# Designing a nanobody against the ribonuclease P protein of Thermacetogenium phaeum

A helix-borne tyrosine, with its broad aromatic ring and hydrogen-bonding hydroxyl, is the most distinctive residue of this site on the ribonuclease P protein component of Thermacetogenium phaeum. Around it lie strands, loops and several lysines and arginines. All structures here are models, and the effects on binding are estimates that no experiment has tested.

Target: MLRKELRLRKNADFKNVYENGRSVAGRYVSIYYIKRGDQKGTRIGIVAGKKVGGAVTRNRVKRVLREILSHYQDLLCEEHDIVVVARKRLLTAEFHKISADVGNILKGCGLLKGM

Starting nanobody: QVQLVESGGGSAQPGGSLRLSCAVSGSNFSAVAVGWFRQAPGKQRELVARILPGNGNTNYADSVKGRFTISRDNGWNTVYLQSNSLKPEDSAVYYCNVDLYDEETIDIYDYWGQGTQVTVSS

Predicted structure:
Amino acid sequence: MLRKELRLRKNADFKNVYENGRSVAGRYVSIYYIKRGDQKGTRIGIVAGKKVGGAVTRNRVKRVLREILSHYQDLLCEEHDIVVVARKRLLTAEFHKISADVGNILKGCGLLKGM
Amino acid sequence: QVQLVESGGGSAQPGGSLRLSCAVSGSNFSAVAVGWFRQAPGKQRELVARILPGNGNTNYADSVKGRFTISRDNGWNTVYLQSNSLKPEDSAVYYCNVDLYDEETIDIYDYWGQGTQVTVSS
């Protein structure tokens, strides 16, 4: 499970990533990211907007993404804020396809150590 | 309600150019991230280019870097994709996408255009 100390929490930090960072989108998620340059660990935020569904559906989607991101949490380059945004198409996808989409984006963006 | 009107698609010869436009209404244009995606037959939809609302940072797929340029015109609430040095592999339906950030709820809402066809002769 994604560790709580790695979670992005403050509204201002989400705003900074969204407005000033970079963005790459896959089939099931979009990933926004920014390098902070503060020599501290990477933090991860997860967003499932109202177009994804009601509260139960959004919580389920966030739980799926936390599970996927937990596999990467020790592999991420440091000093980043990363926001993973669920797209509606995620709702009809198998877990392994969502996981592959996330992994491919992280790799392609150079967000994995040794990449 | 956010509305996206795409235009500028069509046919081109290899090495040619097209300029795609996405007019955005029903939202604060300065607060939206706008992207272009494309989907060729039998392929998955892929990001082509995206421009963010803050400092205007851009991101491009590797396959289009140096050939495509995304830009925005706040006077017309429009995002452009200038597509140069077109190749047959660029043939696809191109979709405009808007991510609208709601800072009060920390939600991102996405909207999609209807798509515009780009066809590059082989």

Numbering runs sequentially along each chain and follows no antibody scheme. Each round makes one replacement in the parent sequence, meaning the best design so far. The starting nanobody cannot be placed on the target with confidence.

## Round 1: Ala33 to Phe

Replacing Ala33 with Phe in CDR1 puts the design behind in the prediction. Neither version has a reliable placement, so there are no contacts to explain the result. Ala33 stays.

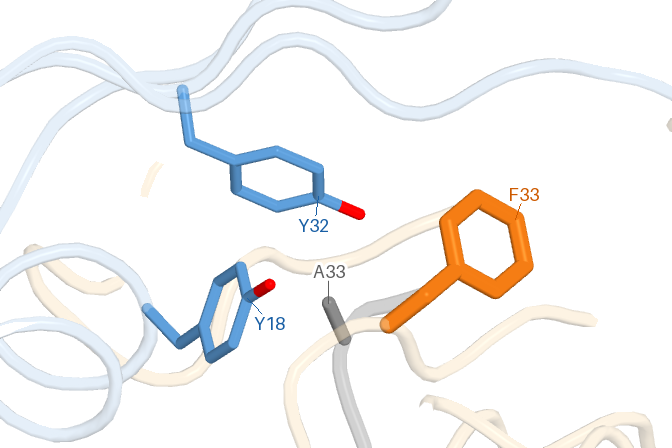
Ala33 to Phe near target Tyr18 and Tyr32, with the old side chain in gray, the new one in orange and target residues in blue. These views use one predicted model apiece and draw its polar contacts as dashes; the text counts only contacts that most of the models share.

## Round 2: Gly54 to Lys

With Gly54 changed to Lys in CDR2, the design comes out ahead in the prediction. The model now settles on a placement, with the lysine lying against target Glu19 in a helix. A long, positively charged side chain plausibly suits this acidic neighbor, and giving up glycine may also steady the loop. Lys54 enters the parent sequence.

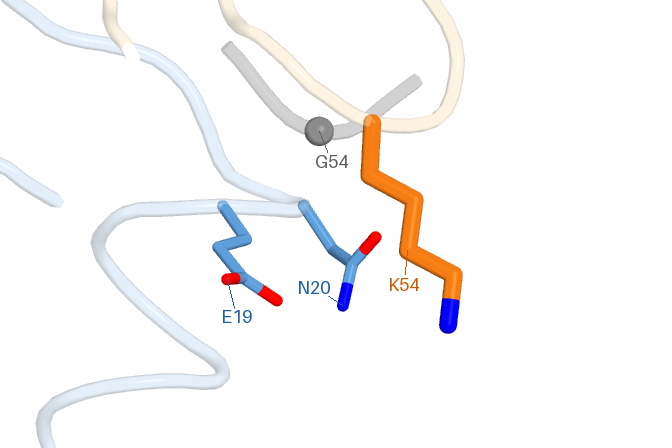
Gly54 to Lys, with target Glu19 and Asn20.

## Round 3: Asp99 to Ile

Asp99 to Ile, in CDR3, falls behind in the prediction. The aspartate hydrogen-bonds to target Tyr32 and rests against target Tyr18, which also bonds to its backbone. With isoleucine, the placement becomes uncertain again. A hydrocarbon side chain cannot accept a hydrogen bond from a tyrosine hydroxyl, which may be the problem. Asp99 is retained.

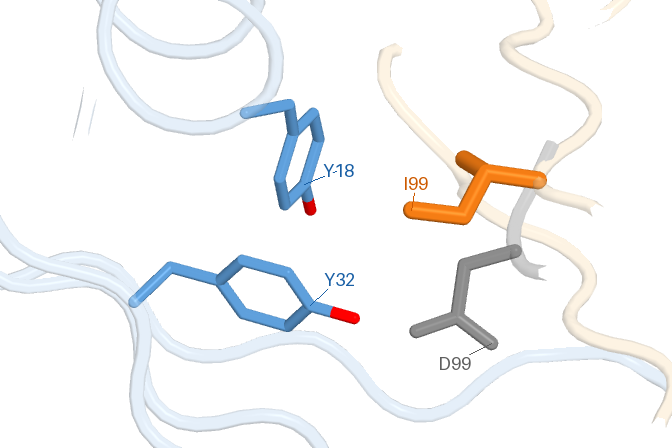
Asp99 to Ile, with target Tyr18 and Tyr32.

## Round 4: Tyr109 to Asp

Changing Tyr109 to Asp in CDR3 moves the design far ahead in the prediction. The tyrosine only grazes target Lys50, whereas the aspartate nestles against the target's Gly49, Lys50 and Lys51 and hydrogen-bonds to the backbone of both lysines. A short carboxylate is a natural partner for backbone NH groups in a positive patch, which probably explains the gain.

CDR1 adjusts too: binder Val32 meets target Tyr18 and Tyr32, and binder Ala33 moves from the first ring to the second. Asp109 is carried forward.

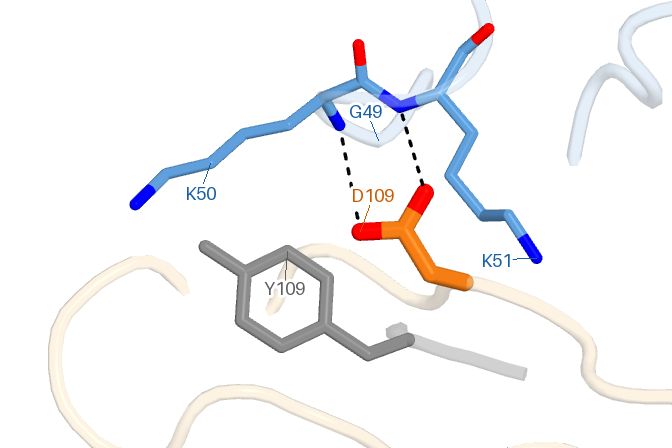
Tyr109 to Asp, with target Gly49, Lys50 and Lys51.

## Round 5: Ser30 to Lys

Ser30 to Lys, in CDR1, leaves the prediction about level. Neither side chain makes lasting contact with the target, so the extra length and charge appear to have no partner. The parent sequence keeps Ser30.

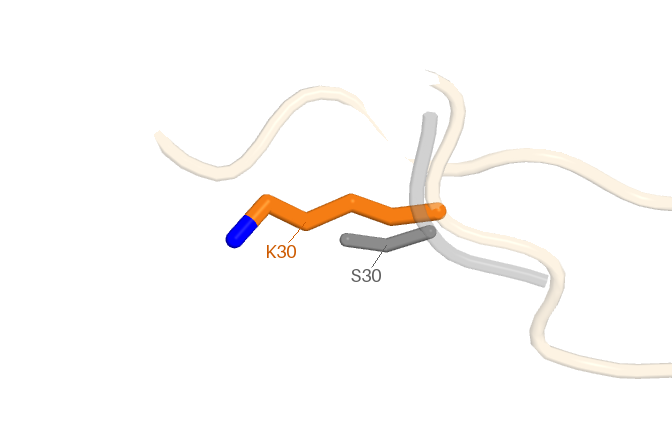
Ser30 to Lys, with no target residue near enough to be drawn.

## Round 6: Leu52 to Met

The design drops far behind in the prediction when Leu52 in CDR2 becomes Met. Leucine sits against Arg22 and Ser23 on a target strand, while methionine reaches toward target Tyr18, Gly21 and Tyr32. Binder Val32 loses both tyrosines, and binder Ala33 swings back to target Tyr18. Both side chains are hydrophobic, so the likely difference is shape, with branched leucine fitting better than a flexible, linear chain. Leu52 stays.

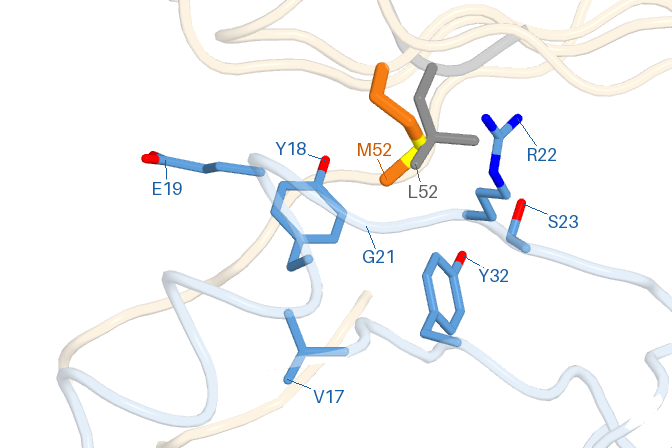
Leu52 to Met, with target residues including Tyr18, Gly21, Arg22, Ser23 and Tyr32.

## Round 7: Ile108 to Met

Replacing Ile108 with Met in CDR3 makes little difference to the prediction. Both residues lie against target Tyr18, Tyr32 and Val85, and the methionine version adds a backbone-to-backbone hydrogen bond with target Gly49 without a clear benefit. This hydrophobic patch seems to accept either shape. Ile108 remains.

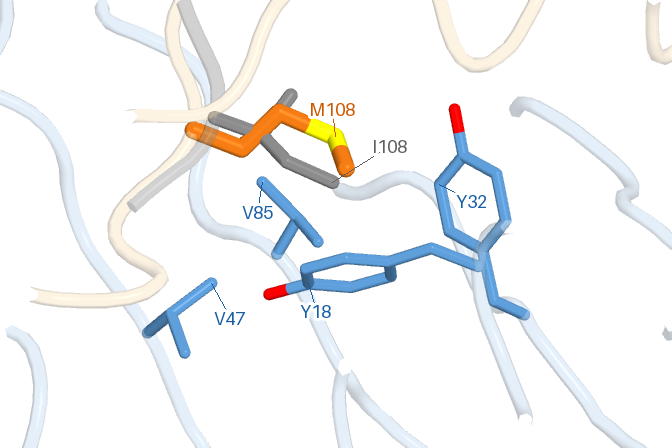
Ile108 to Met, with target Tyr18, Tyr32, Val47 and Val85.

## Round 8: Leu52 to Asp

Leu52 to Asp, in CDR2, comes out far behind in the prediction. The aspartate hydrogen-bonds to the side chain and backbone of target Ser23 but gives up leucine's packing along that strand. Binder Asn55 also leaves target Asn20, and binder Tyr101 loses its bond to target Glu19. The new bonds probably cannot repay the lost packing and the cost of taking a charge out of water. The replacement is dropped.

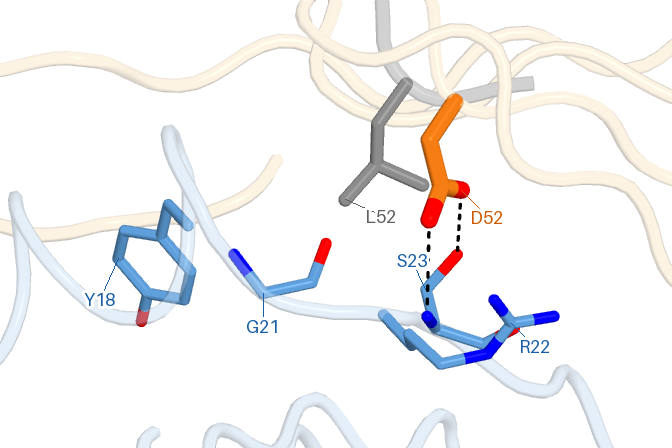
Leu52 to Asp, with target Tyr18, Gly21, Arg22 and Ser23.

## Round 9: Asp99 to Arg

With Asp99 in CDR3 changed to Arg, the design trails by a wide margin in the prediction. The nanobody adopts a different pose, in which arginine touches target Tyr32 and hydrogen-bonds to target Ser23 and the backbone of target Tyr18. The aspartate's bond to target Tyr32 is gone. Taken with the isoleucine result, this suggests a need for a short hydrogen-bond acceptor, so the parent sequence keeps Asp99.

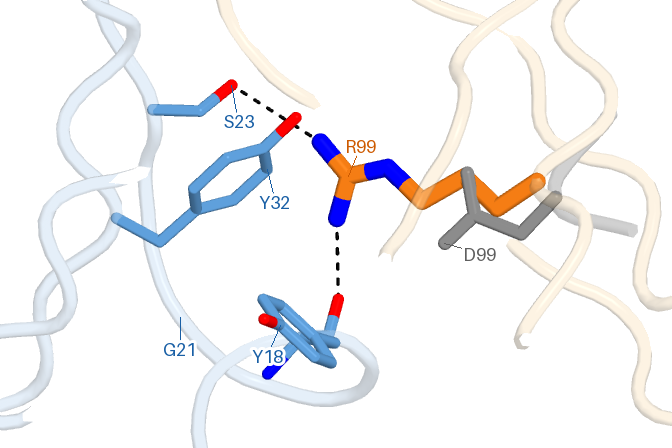
Asp99 to Arg, with the old binder laid onto the new pose beside target Tyr18, Gly21, Ser23 and Tyr32.

## Round 10: Val32 to Thr

Val32 to Thr, in CDR1, pulls ahead in the prediction. Threonine has nearly the shape of valine and touches the same target residues, Tyr18 and Tyr32. Elsewhere, binder Asp107 slides from target Gly49 to Ala48. A hydroxyl may be more comfortable here than a methyl, but the contacts do not explain the gain. Thr32 joins the parent sequence.

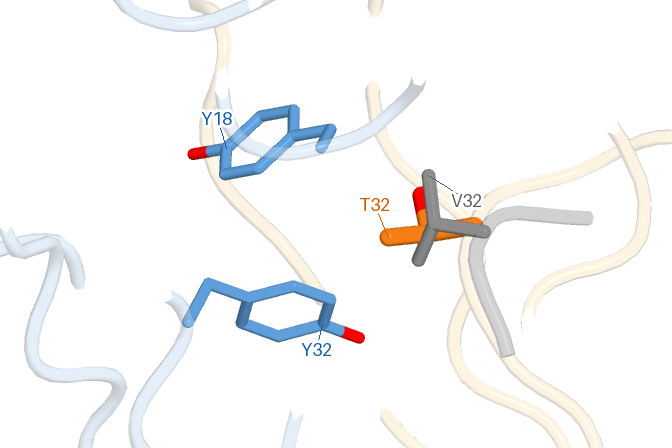
Val32 to Thr, with target Tyr18 and Tyr32.

## Round 11: Leu52 to Met

Leu52 to Met, now alongside binder Thr32, ends up behind in the prediction. Methionine keeps target Arg22 and reaches target Gly21 and Tyr32, but leaves Ser23. Binder Thr32 loses both target tyrosines, although the backbones of binder Ala33 and Asp99 gain bonds to target Tyr18. The setback is smaller than before and is again consistent with leucine having the better shape. Leu52 is retained.

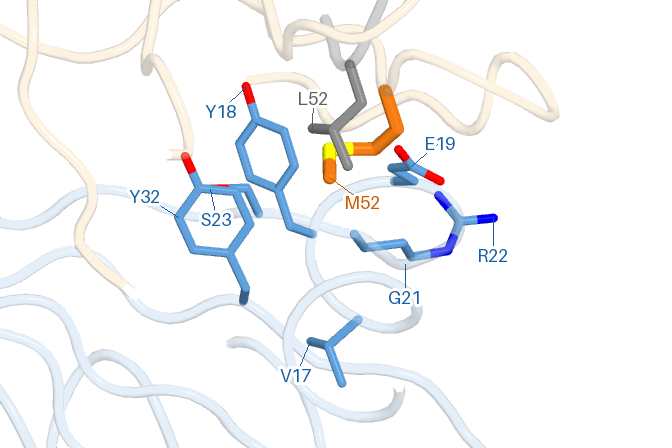
Leu52 to Met, with target Tyr18, Gly21, Arg22, Ser23 and Tyr32 among the residues drawn.

## Round 12: Ile106 to Leu

Changing Ile106 to Leu in CDR3 sends the design far behind in the prediction. Both isomers touch Asn11 and Phe14 on the target helix, but only the isoleucine version hydrogen-bonds through its backbone to target Tyr18. Binder Thr32 and Ala33 also lose contact with the target tyrosines. Isoleucine branches closer to the main chain and may hold the loop in a shape that allows the bond. Ile106 stays.

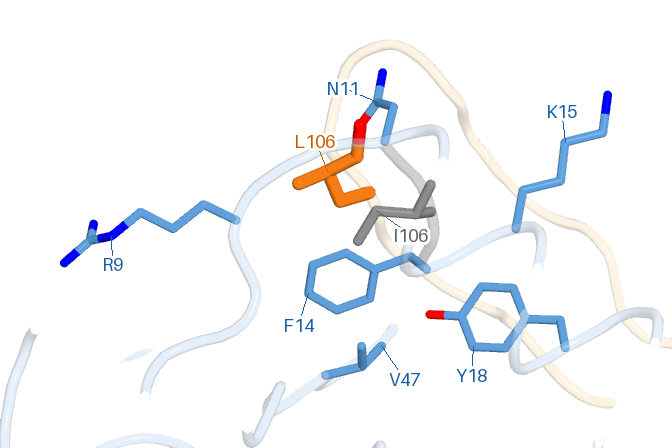
Ile106 to Leu, with target residues including Asn11, Phe14 and Tyr18.

## Round 13: Glu103 to Ile

Glu103 to Ile, in CDR3, lands far behind in the prediction. Glutamate only brushes target Asn11 and Lys15, while isoleucine makes firmer contact with the lysine, and CDR1 rearranges around target Tyr18. The contacts alone hardly explain so large a loss. Possibly the negative charge matters near target Lys15 even without close contact. Glu103 remains.

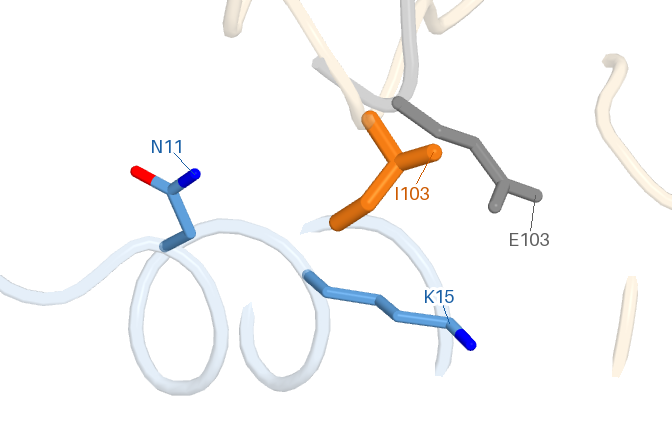
Glu103 to Ile, with target Asn11 and Lys15.

## Round 14: Leu52 to Tyr

Putting Tyr in place of Leu52 in CDR2 leaves the design far behind in the prediction. Where leucine rests against target Arg22 and Ser23, the tyrosine version yields no dependable placement. The ring may be too bulky. Together, the methionine, aspartate and tyrosine results point to a compact, branched hydrophobic side chain, and Leu52 is kept.

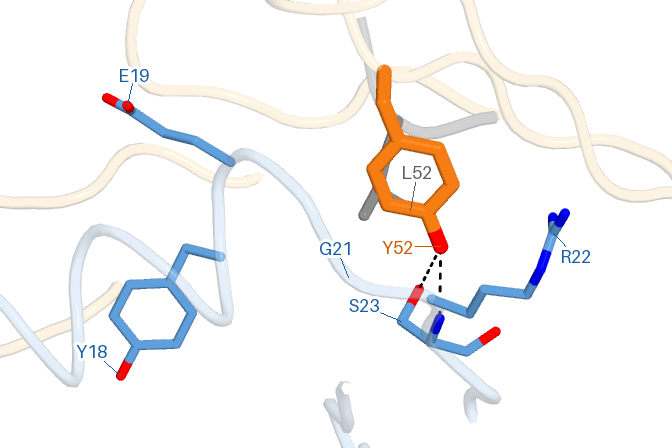
Leu52 to Tyr, with target Tyr18, Glu19, Gly21, Arg22 and Ser23.

## Round 15: Tyr101 to His

When Tyr101 in CDR3 becomes His, the design comes out far behind in the prediction. Tyrosine lies across target Lys15 and Tyr18 and hydrogen-bonds to target Glu19. Histidine keeps only the contact with target Tyr18, and the pose shifts, bringing binder framework residues Phe37 and Gln44 onto target Ser23 and Val24. The smaller ring probably cannot span this face of the helix. Tyr101 stays.

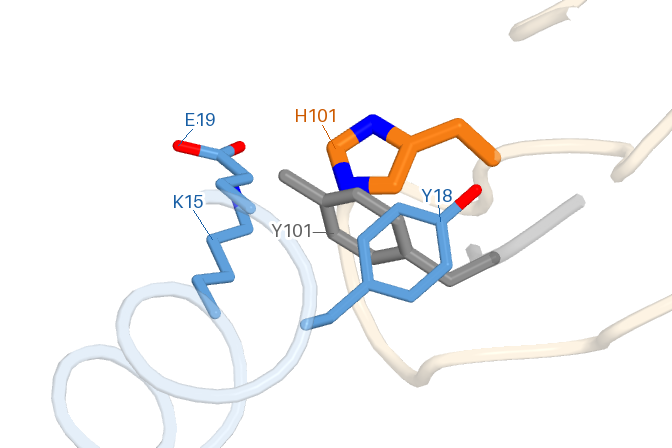
Tyr101 to His, with target Lys15, Tyr18 and Glu19.

## Round 16: Asp107 to Glu

Asp107 to Glu, in CDR3, comes out ahead in the prediction. Aspartate touches only target Ala48, whereas glutamate also covers target Gly49 and forms salt bridges with target Lys50 and Arg58. The extra methylene apparently brings the same charge within reach of these partners.

Binder Ala33 regains target Tyr18, and binder Leu47 meets target Val24. Binder Thr32 leaves both tyrosines here too, so that loss alone is unlikely to explain the earlier setbacks. Glu107 is carried forward.

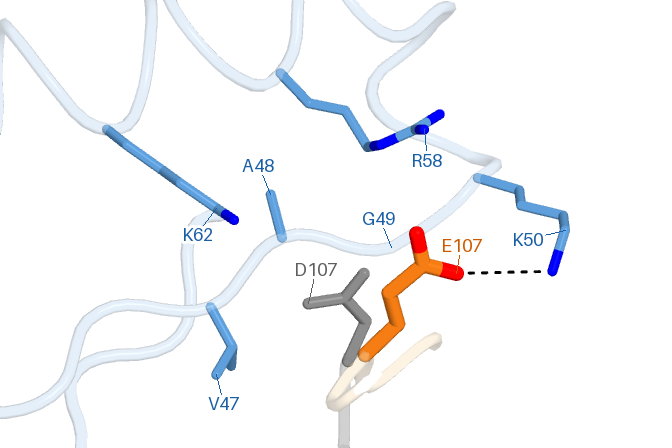
Asp107 to Glu, with target residues including Ala48, Gly49, Lys50 and Arg58.

## Round 17: Asn57 to Ile

Replacing Asn57 with Ile in CDR2 puts the design far behind in the prediction. Asparagine hydrogen-bonds to the backbone of target Asn20 and Gly21 and leans on target Arg22, while isoleucine holds no lasting contact. Binder Arg50 also loses its bond to target Ser23, and new CDR3 contacts, including a salt bridge from binder Asp110 to target Arg87, do not compensate. The exposed target backbone seems to need a polar partner, and Asn57 is retained.

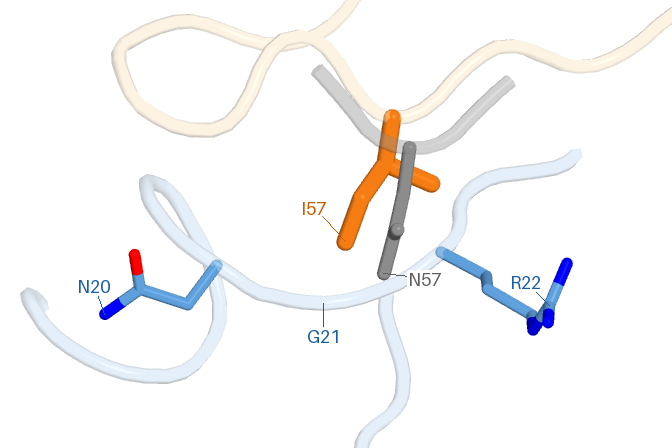
Asn57 to Ile, with target Asn20, Gly21 and Arg22.

## What this target wants from a binder

The best design is the one from round 16, carrying Val32 to Thr, Gly54 to Lys, Asp107 to Glu and Tyr109 to Asp. It comes out far ahead of the start in the prediction, with a confidently modeled interface.

Final nanobody: QVQLVESGGGSAQPGGSLRLSCAVSGSNFSATAVGWFRQAPGKQRELVARILPKNGNTNYADSVKGRFTISRDNGWNTVYLQSNSLKPEDSAVYYCNVDLYDEETIEIDDYWGQGTQVTVSS

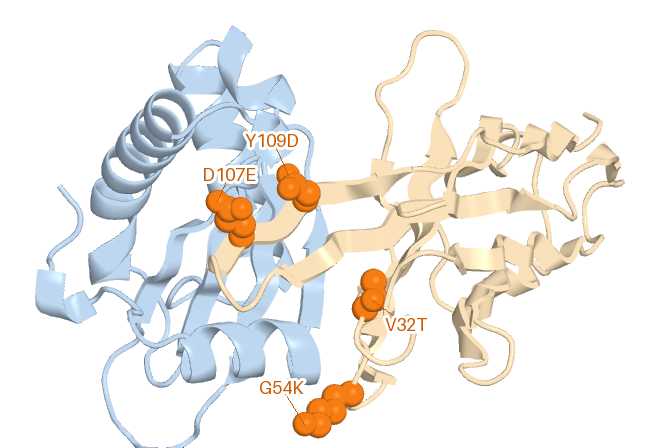
The final complex, with the target in pale blue, the binder in pale orange and side chains that differ from the start as orange spheres.

Along the target's basic patch, the predictions favor acidic side chains of the right length: binder Asp109 for the backbone of target Lys50 and Lys51, and binder Glu107 for the charges of target Lys50 and Arg58. In the final model, binder Glu103 also pairs with target Lys15, and binder Asp99 bonds to target Tyr32 while pairing with target Arg87.

Around target Phe14 and Tyr18, they favor a full-sized aromatic at binder Tyr101 and a beta-branched hydrophobe at binder Ile106. Nearby, binder position 108 accepts Ile or Met, and the small Ala33 and Thr32 are preferred in CDR1. Where the target runs from Glu19 to Ser23, they favor the binder's compact Leu52, long and basic Lys54, and backbone-bonding Asn57.

The replacements to avoid, by these predictions, put hydrophobes in place of the binder's polar Asn57, Asp99 or Glu103, reverse the charge at 99, or add bulky rings at 33 or 52. Even conservative replacements at binder positions 52, 101 and 106 are predicted to be costly, so a similar kind of side chain is no substitute for the right shape and reach.